# Substitutions in an antibody Fv directed at a MarR family regulator

The target, a MarR family transcriptional regulator from Pseudonocardiaceae: MTASTLSHRDVEFLKAVADGRVELTASSEPHVYVDGLSCCDQFGARLLIHAGLVRRVPGNGSRIPAKLTDAGRDAIR

The starting Fv, numbered sequentially along each chain: VH: EVQLVESGGGLVQPGGSLRLSCAASGFTLSLWFIHWVRQAPGKGLEWVGWIFLRMDKADYADSVKGRFTISADTSKNTAYLQMNSLRAEDTAVYYCARQDLPVLYWGQGTLVTVSS VL: DIQMTQSPSSLSASVGDRVTITCRASQDIDDVLAWYQQKPGKAPKLLIYSADSLESGVPSRFSGSGSGTDFTLTISSLQPEDFATYYCQQGESTRFTFGQGTKVEIK

The predicted pose of the binder on its target:
């Protein structure tokens, strides 16, 4: 367990990103999909994205794969 | 409205210590990476370090590691930069900044002068 | 750490001129590059994020381009309030680094 204040739900979301299961829409306030379904905690997911733990893979499309940043990978180690 | 206000700058002798404050308003400081960036007179911008309380972590530029410590007080929504063993080359305006995505939103800065 | 090299270090231009500033990263940073404007005695102000996206409230005469290692900030028609120093910043690493700055002066 890391010494962070990230919740279990936050960590599970980050793990889903690491597994390639998360997609984002192309806006500055993206809609978040996990396994093709709308994420039930859009606010929590967006907070992790804006904090800099998750970003979009550069590319085209209405839904773009997400990846972990270095900080995001560190958060689930 | 998001604001950051630095304070605590001043004149200090080499080898001395100083603590800077970064008071945040309009957002919860503990949810974001908070960076310190400095700018020596007439020079460019130099990243100093960051703190991210959600991971209980901080990181520092090699030039300050071991001498500077970043901390925060969530009850005051304030971050701090403790500067020890100060040198003349630490003379700069010190900014705190909130990271949103990989970009920075800056405070107004506070001047630290290290001189005999 | 990722090194950022800006060019030119300074330039002189007249109101109405088109101004181009370049920034080169020492390694691929995708599109994770920001541009800031700084006036004397003031904090840097964000202009462009993600290489080419305009920050809210920034005039449309500012634009950015590039990806990978080579990036450009363009001011299409220089205005009196644009005389300032400009910095690029990479955010691919959390250990942010900045270009050395480009001072834009009135001719």
């Amino acid at each position: 367990m890391t010494a962070s204040t990230l919740s279990h739900r936050d960590v599970e979301f980050l793990k889903a990103v690491a597994d390639g299961r998360v997609e984002l829409t192309a806006s500055s306030e993206p809609h978040v999909y996990v396994d093709g379904l709308s994420c039930c905690d859009q606010f929590g997911a967006r907070l992790l994205i804006h904090a800099g733990l998750v970003r979009r893979v550069p590319g085209n499309g209405s839904r773009i794969p997400a990846k972990l940043t270095d900080a995001g990978r560190d958060a689930i180690r | 409205e998001v604001q950051l206000v630095e304070s605590g700058g001043g004149l200090v002798q080499p080898g001395g210590s100083l603590r800077l404050s970064c008071a945040a308003s309009g957002f919860t400081l503990s949810l974001w990476f908070i960076h310190w960036v400095r700018q020596a007179p007439g020079k460019g911008l130099e990243w100093v370090g960051w703190i991210f309380l959600r991971m209980d972590k901080a990181d520092y530029a090699d030039s300050v590691k071991g001498r500077f410590t970043i901390s925060a007080d969530t009850s005051k929504n304030t971050a701090y930069l403790q500067m020890n063993s100060l040198r003349a080359e630490d003379t700069a305006v010190y900014y705190c900044a909130r990271q949103d995505l990989p970009v920075l939103y800056w405070g107004q800065g506070t001047l630290v002068t290290v001189s005999s | 750490d990722i090194q950022m090299t800006q060019s030119p270090s300074s330039l002189s231009a007249s109101v109405g001129d088109r101004v181009t500033i370049t920034c080169r990263a020492s390694q691929d940073i995708d599109d994770v590059l920001a541009w800031y404007q700084q006036k004397p005695g003031k904090a840097p102000k964000l202009l462009i994020y993600s290489a080419d996206s305009l920050e809210s409230g920034v005039p449309s005469r500012f634009s950015g381009s590039g990806s990978g290692t080579d990036f450009t900030l363009t001011i299409s028609s220089l205005q009196p309030e644009d005389f300032a120093t400009y910095y690029c910043q990479q955010g691919e690493s959390t250990r942010f680094t900045f270009g050395q700055g480009t001072k834009v002066e009135i001719k």

The site centres on the target's helical residues Leu47 to Ala51 and the adjoining Leu53, which the heavy chain covers. Heavy-chain CDR-H2 also reaches Leu6, Asp10 and Asp74, while the light chain meets Arg55 and Pro58. Every structure and binding outcome described here is computed, not measured. Each candidate is compared with the reference, meaning the best design so far.

## 1. Light-chain Asp31Glu

Asp31, in CDR-L1, only grazes the target's Pro58. Glutamate here is predicted to leave binding essentially unchanged, and the reference stands. The longer side chain packs against Pro58, but heavy-chain Leu31 loses contact with the target's Leu47, perhaps cancelling the gain.

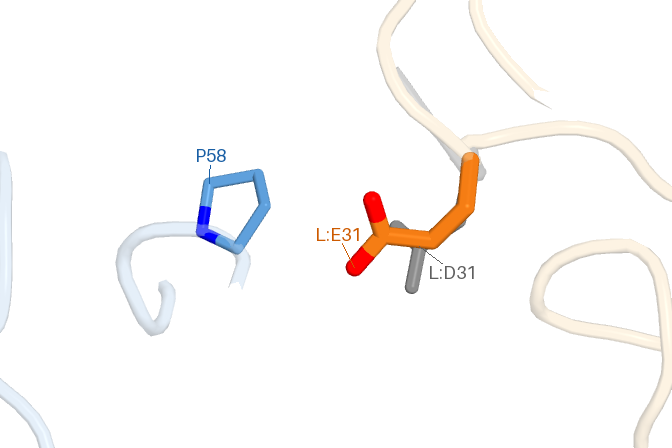
Light-chain Asp31Glu beside Pro58, with the old side chain in gray, the new one in orange and the target in blue. Throughout, dashed lines are the polar contacts of just the one model drawn; the description keeps to bonds found in a majority of the models.

## 2. Heavy-chain Leu101Glu

Leu101, in CDR-H3, rests on the target's Ile49 and forms a backbone-to-backbone hydrogen bond with His50. The substitution is predicted to stabilize the complex, and this candidate becomes the reference. Glutamate keeps both interactions and also packs against His50, possibly because an unbranched side chain lies more easily along the histidine.

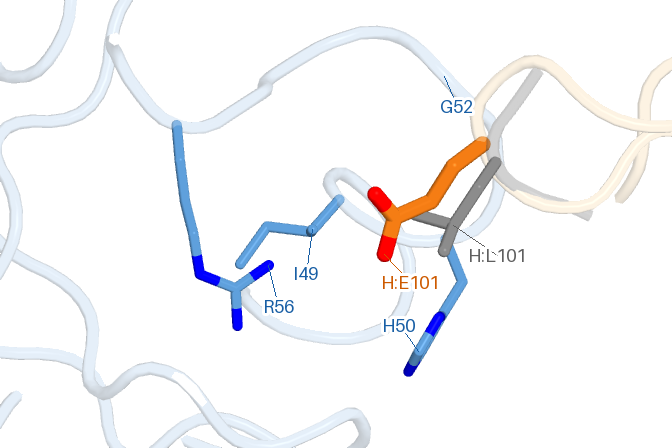
Heavy-chain Leu101Glu with the target's Ile49, His50, Gly52 and Arg56.

## 3. Heavy-chain Asp100Gly

The neighbouring Asp100 hydrogen-bonds to the target's His50 in the starting design but only brushes it in the reference. With glycine, the Fv is predicted to bind far more weakly, and the candidate is dropped. No reliable binding pose emerges. Removing the side chain may loosen CDR-H3 and take away a polar partner for His50.

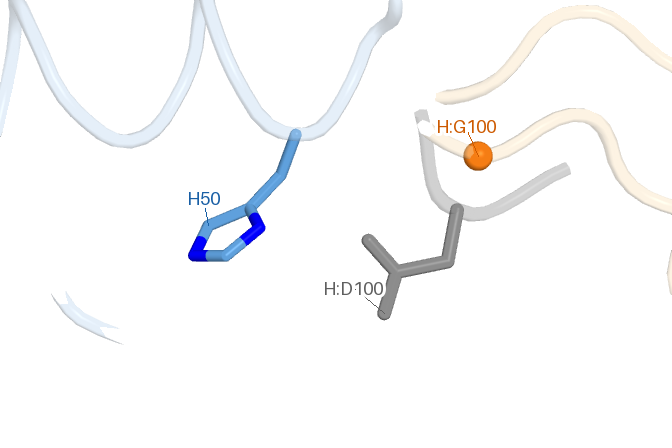
Heavy-chain Asp100Gly beside the target's His50.

## 4. Heavy-chain Glu101Met

Glu101 lies against the target's Ile49 and His50, with a backbone hydrogen bond to the latter. Methionine is predicted to bind about equally well, so glutamate stays. The local contacts persist, heavy-chain Trp32 and Asp100 gain packing on Leu47 and His50 respectively, and light-chain Asp30 loses a salt bridge to Lys67. The tie suggests that a long, flexible side chain matters more here than charge.

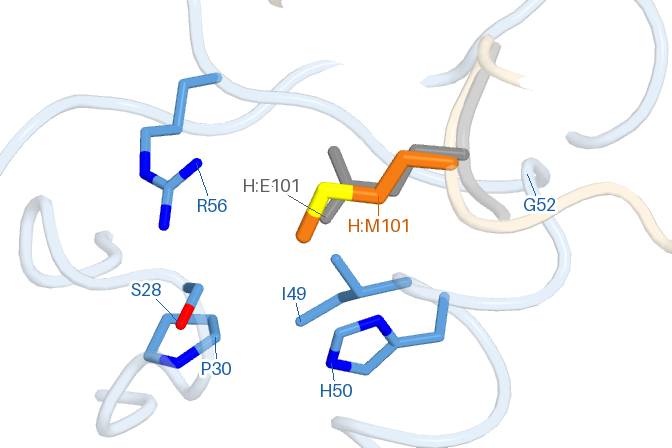
Heavy-chain Glu101Met among target residues including Ile49, His50 and Arg56.

## 5. Heavy-chain Ser30Thr

Ser30, in CDR-H1, has no persistent contact with the target. Threonine is predicted to impair binding and is not kept. It makes no lasting contact either, so the interface offers no direct explanation. Its branched side chain may disturb the loop carrying heavy-chain Leu31, Trp32 and Phe33.

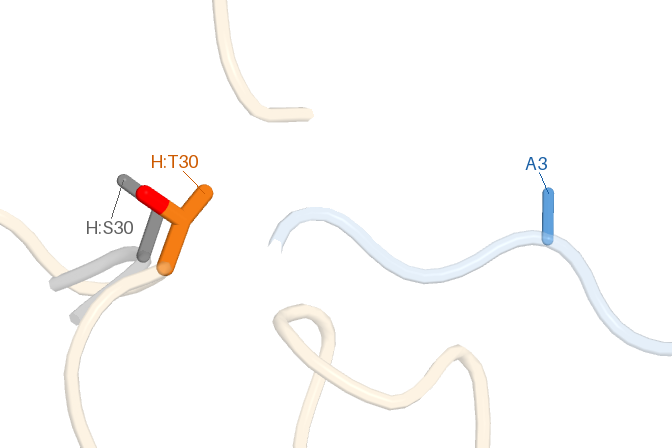
Heavy-chain Ser30Thr near the target's Ala3.

## 6. Heavy-chain Met55Trp

Met55, in CDR-H2, packs against the target's helical Asp74 and Ala75. Tryptophan is predicted to destabilize the complex severely, leaving the reference in place. The Fv cannot be positioned with confidence. A rigid indole is probably too bulky for a surface to which methionine can mould itself.

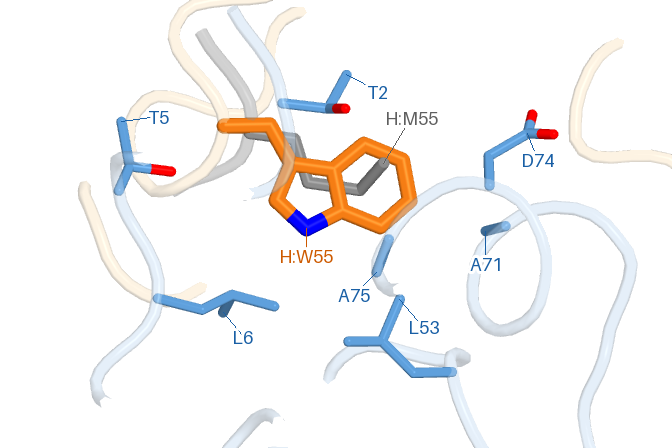
Heavy-chain Met55Trp with nearby target residues including Ala71, Asp74 and Ala75.

## 7. Heavy-chain Phe52Gly

The ring of Phe52, also in CDR-H2, covers the target's Ala51 and Leu53. This candidate is predicted to bind much more weakly and is set aside. Its binding pose is uncertain, but glycine would presumably leave a gap over this hydrophobic patch and make the loop more mobile.

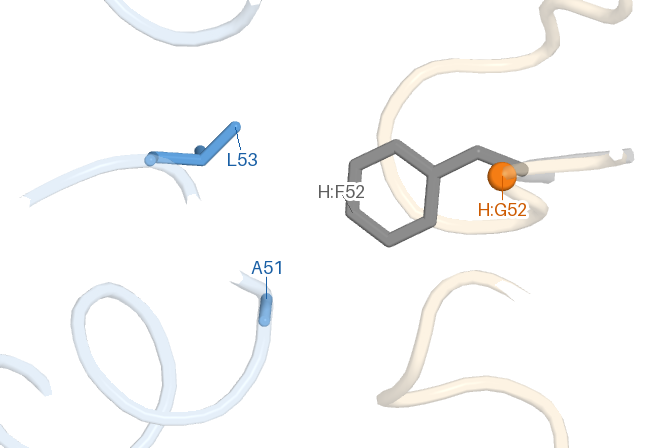
Heavy-chain Phe52Gly beside the target's Ala51 and Leu53.

## 8. Heavy-chain Arg54Glu

Arg54 forms a salt bridge with the target's Asp10, packs on Leu6 and shares a backbone hydrogen bond with that leucine. Reversing the charge is predicted to impair binding greatly, so arginine remains. No dependable pose is found. Glutamate cannot supply the salt bridge and would likely be repelled by Asp10.

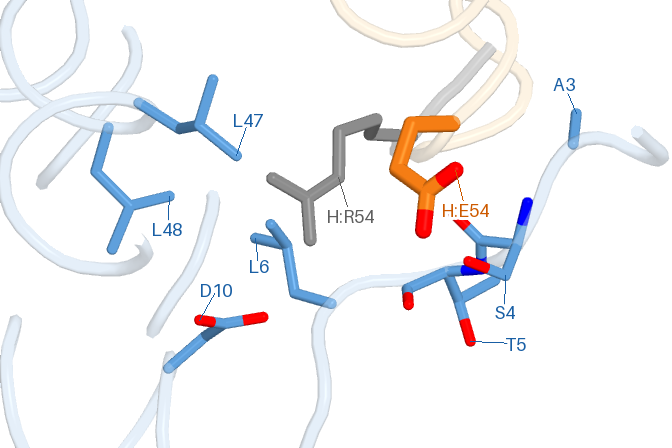
Heavy-chain Arg54Glu, overlaid on the reference pose, with target residues including Leu6 and Asp10.

## 9. Heavy-chain Ser30Val

This substitution returns to Ser30, which lacks a steady partner on the target. Valine is predicted to destabilize the complex markedly and is discarded. Again the new residue has no regular contact to account for the result. Serine, threonine and valine fall in an order suggesting that branching is unwelcome and that losing the hydroxyl adds to the cost.

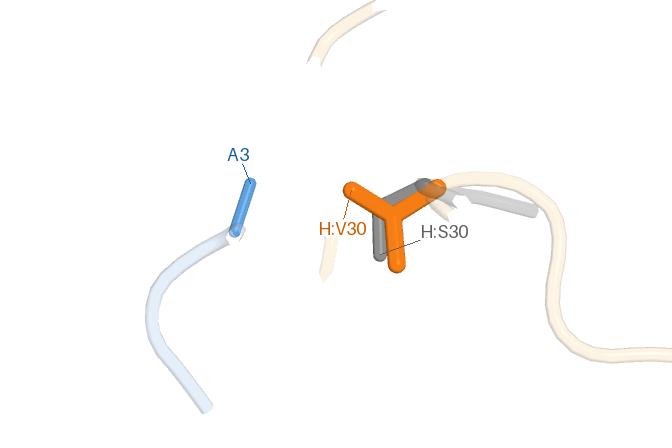
Heavy-chain Ser30Val near the target's Ala3.

## 10. Heavy-chain Leu53Val

Heavy-chain Leu53, in CDR-H2, packs on Ala3 near the target's N-terminus. The valine candidate is predicted to bind more weakly, and the reference holds. Valine merely skims Ser4 and appears too short to keep the Ala3 contact.

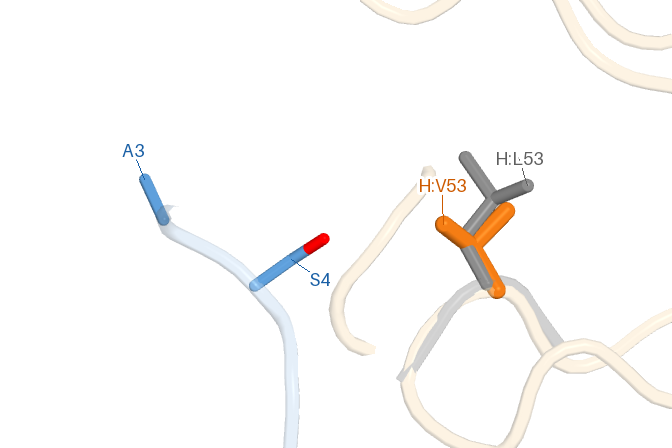
Heavy-chain Leu53Val with the target's Ala3 and Ser4.

## 11. Heavy-chain Leu53Tyr

The same leucine, resting on the target's Ala3, is now exchanged for an aromatic residue. The change is predicted to impair binding substantially and is not carried forward. Tyrosine finds no stable contact. Since both smaller and larger replacements lose the Ala3 packing, the position seems to depend on leucine's particular shape.

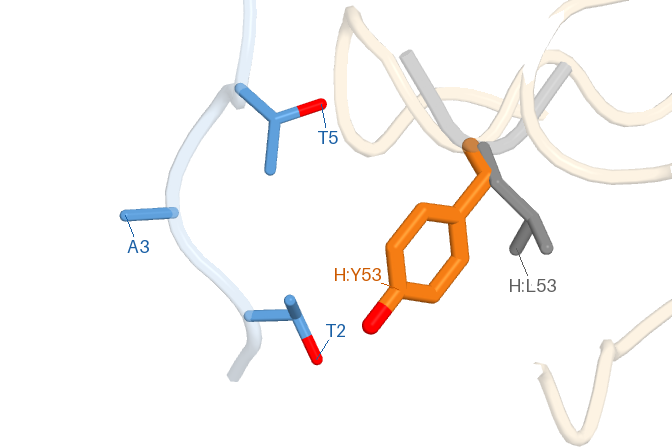
Heavy-chain Leu53Tyr with the target's Thr2, Ala3 and Thr5.

## 12. Heavy-chain Asp100Ala

Asp100 makes only marginal contact with the target's His50. With alanine in its place, the Fv is predicted to bind far more weakly, so the reference is unchanged. As with glycine, no trustworthy pose results. Backbone flexibility alone is therefore an unlikely explanation, and the position may need a longer or polar side chain.

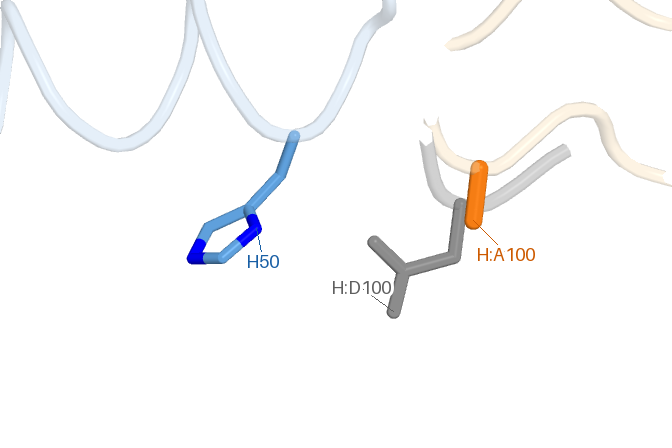
Heavy-chain Asp100Ala beside the target's His50.

## 13. Heavy-chain Arg54Trp

Here tryptophan replaces the arginine that engages the target's Leu6 and Asp10. The substitution is predicted to destabilize the complex sharply and is rejected. The placement of the Fv is again unresolved. Both acidic and neutral replacements fare badly, which points to the Asp10 salt bridge as important, although the indole's bulk may also contribute.

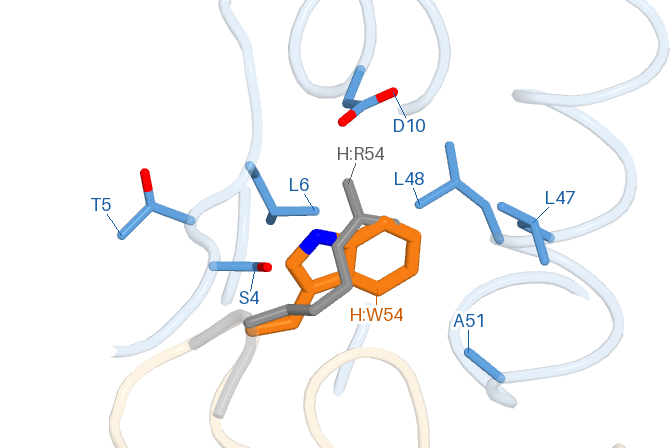
Heavy-chain Arg54Trp among target residues including Leu6, Asp10 and Leu47.

## 14. Light-chain Asp31Trp

Light-chain Asp31 still makes just a glancing contact with the target's Pro58. Tryptophan is predicted to improve binding, and the candidate becomes the reference. Its indole spreads over Arg55, Val57 and Pro58. Light-chain Gly91 gains a hydrogen bond from its backbone to Arg55, while light-chain Asp30 gives up its salt bridge to that arginine. A broad ring probably buries more of this surface than aspartate or glutamate can.

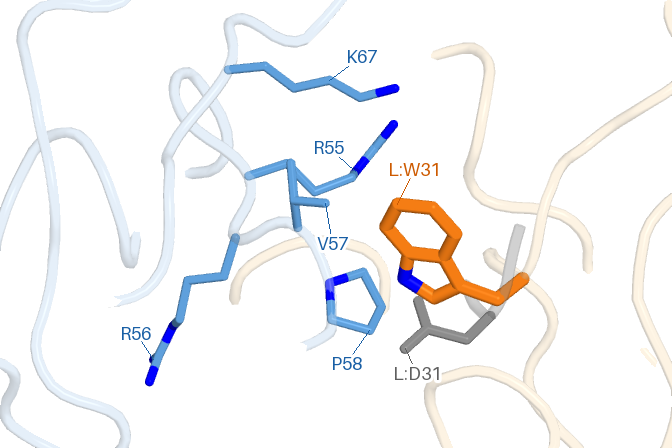
Light-chain Asp31Trp with the target's Arg55, Arg56, Val57, Pro58 and Lys67.

## 15. Heavy-chain Asp100Tyr

In the tryptophan-bearing reference, Asp100 remains at the fringe of the target's His50. With tyrosine the Fv is predicted to bind more tightly, and the substitution is kept. Tyr100 both packs against His50 and hydrogen-bonds to it. Reach and polarity together plausibly explain why it surpasses aspartate, whereas glycine and alanine offer neither.

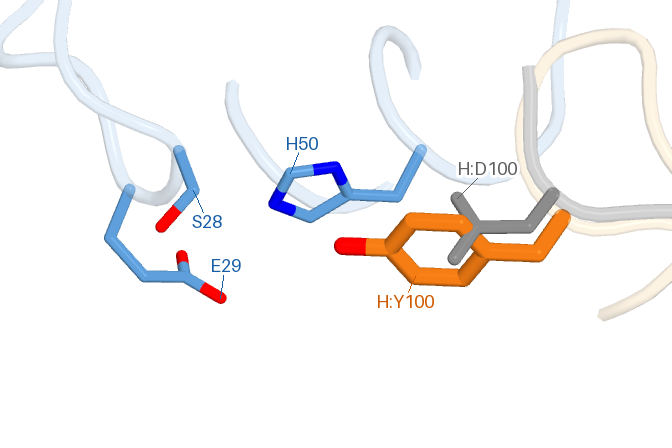
Heavy-chain Asp100Tyr with the target's Ser28, Glu29 and His50.

## The final design and the preferences of the site

The best design carries heavy-chain Asp100Tyr + Leu101Glu and light-chain Asp31Trp, and is predicted to bind far more tightly than the starting Fv, with a confidently modelled interface.

Its sequence: VH: EVQLVESGGGLVQPGGSLRLSCAASGFTLSLWFIHWVRQAPGKGLEWVGWIFLRMDKADYADSVKGRFTISADTSKNTAYLQMNSLRAEDTAVYYCARQYEPVLYWGQGTLVTVSS VL: DIQMTQSPSSLSASVGDRVTITCRASQDIDWVLAWYQQKPGKAPKLLIYSADSLESGVPSRFSGSGSGTDFTLTISSLQPEDFATYYCQQGESTRFTFGQGTKVEIK

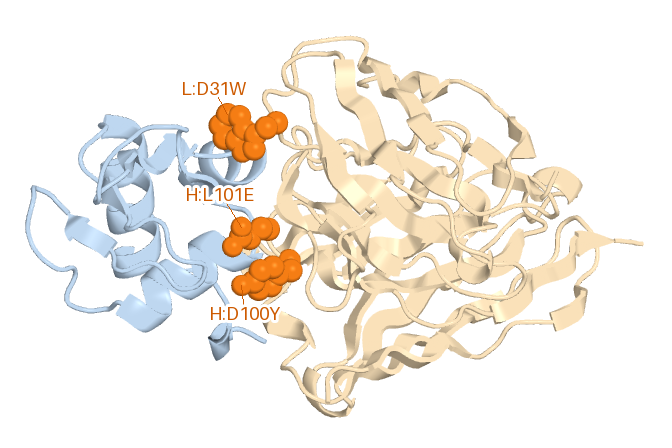
The final complex, with the target in pale blue, the Fv in pale orange and the side chains that differ from the start as orange spheres.

The predictions favor hydrophobic cover for the target's Leu47, Ala51 and Leu53, supplied by heavy-chain Leu31, Trp32, Phe33 and Phe52, of which only Phe52 is tested. At His50 they favor a polar aromatic residue at heavy-chain position 100, beside a long, unbranched glutamate or methionine at 101. The target's acidic residues pair with basic ones, Asp10 with heavy-chain Arg54 and Asp74 with the untested heavy-chain Lys57, while heavy-chain Met55 adds flexible packing. On the light chain, a large ring at position 31 suits the target's Val57 and Pro58, and Asp30 and Glu92 form salt bridges with Lys67 and Arg55 respectively.

On the heavy chain, the predictions argue against very small residues at positions 52 and 100, loss of the arginine at 54, a bulky ring at 55, valine or tyrosine in place of Leu53, and branching at position 30, even though that residue makes no steady contact with the target.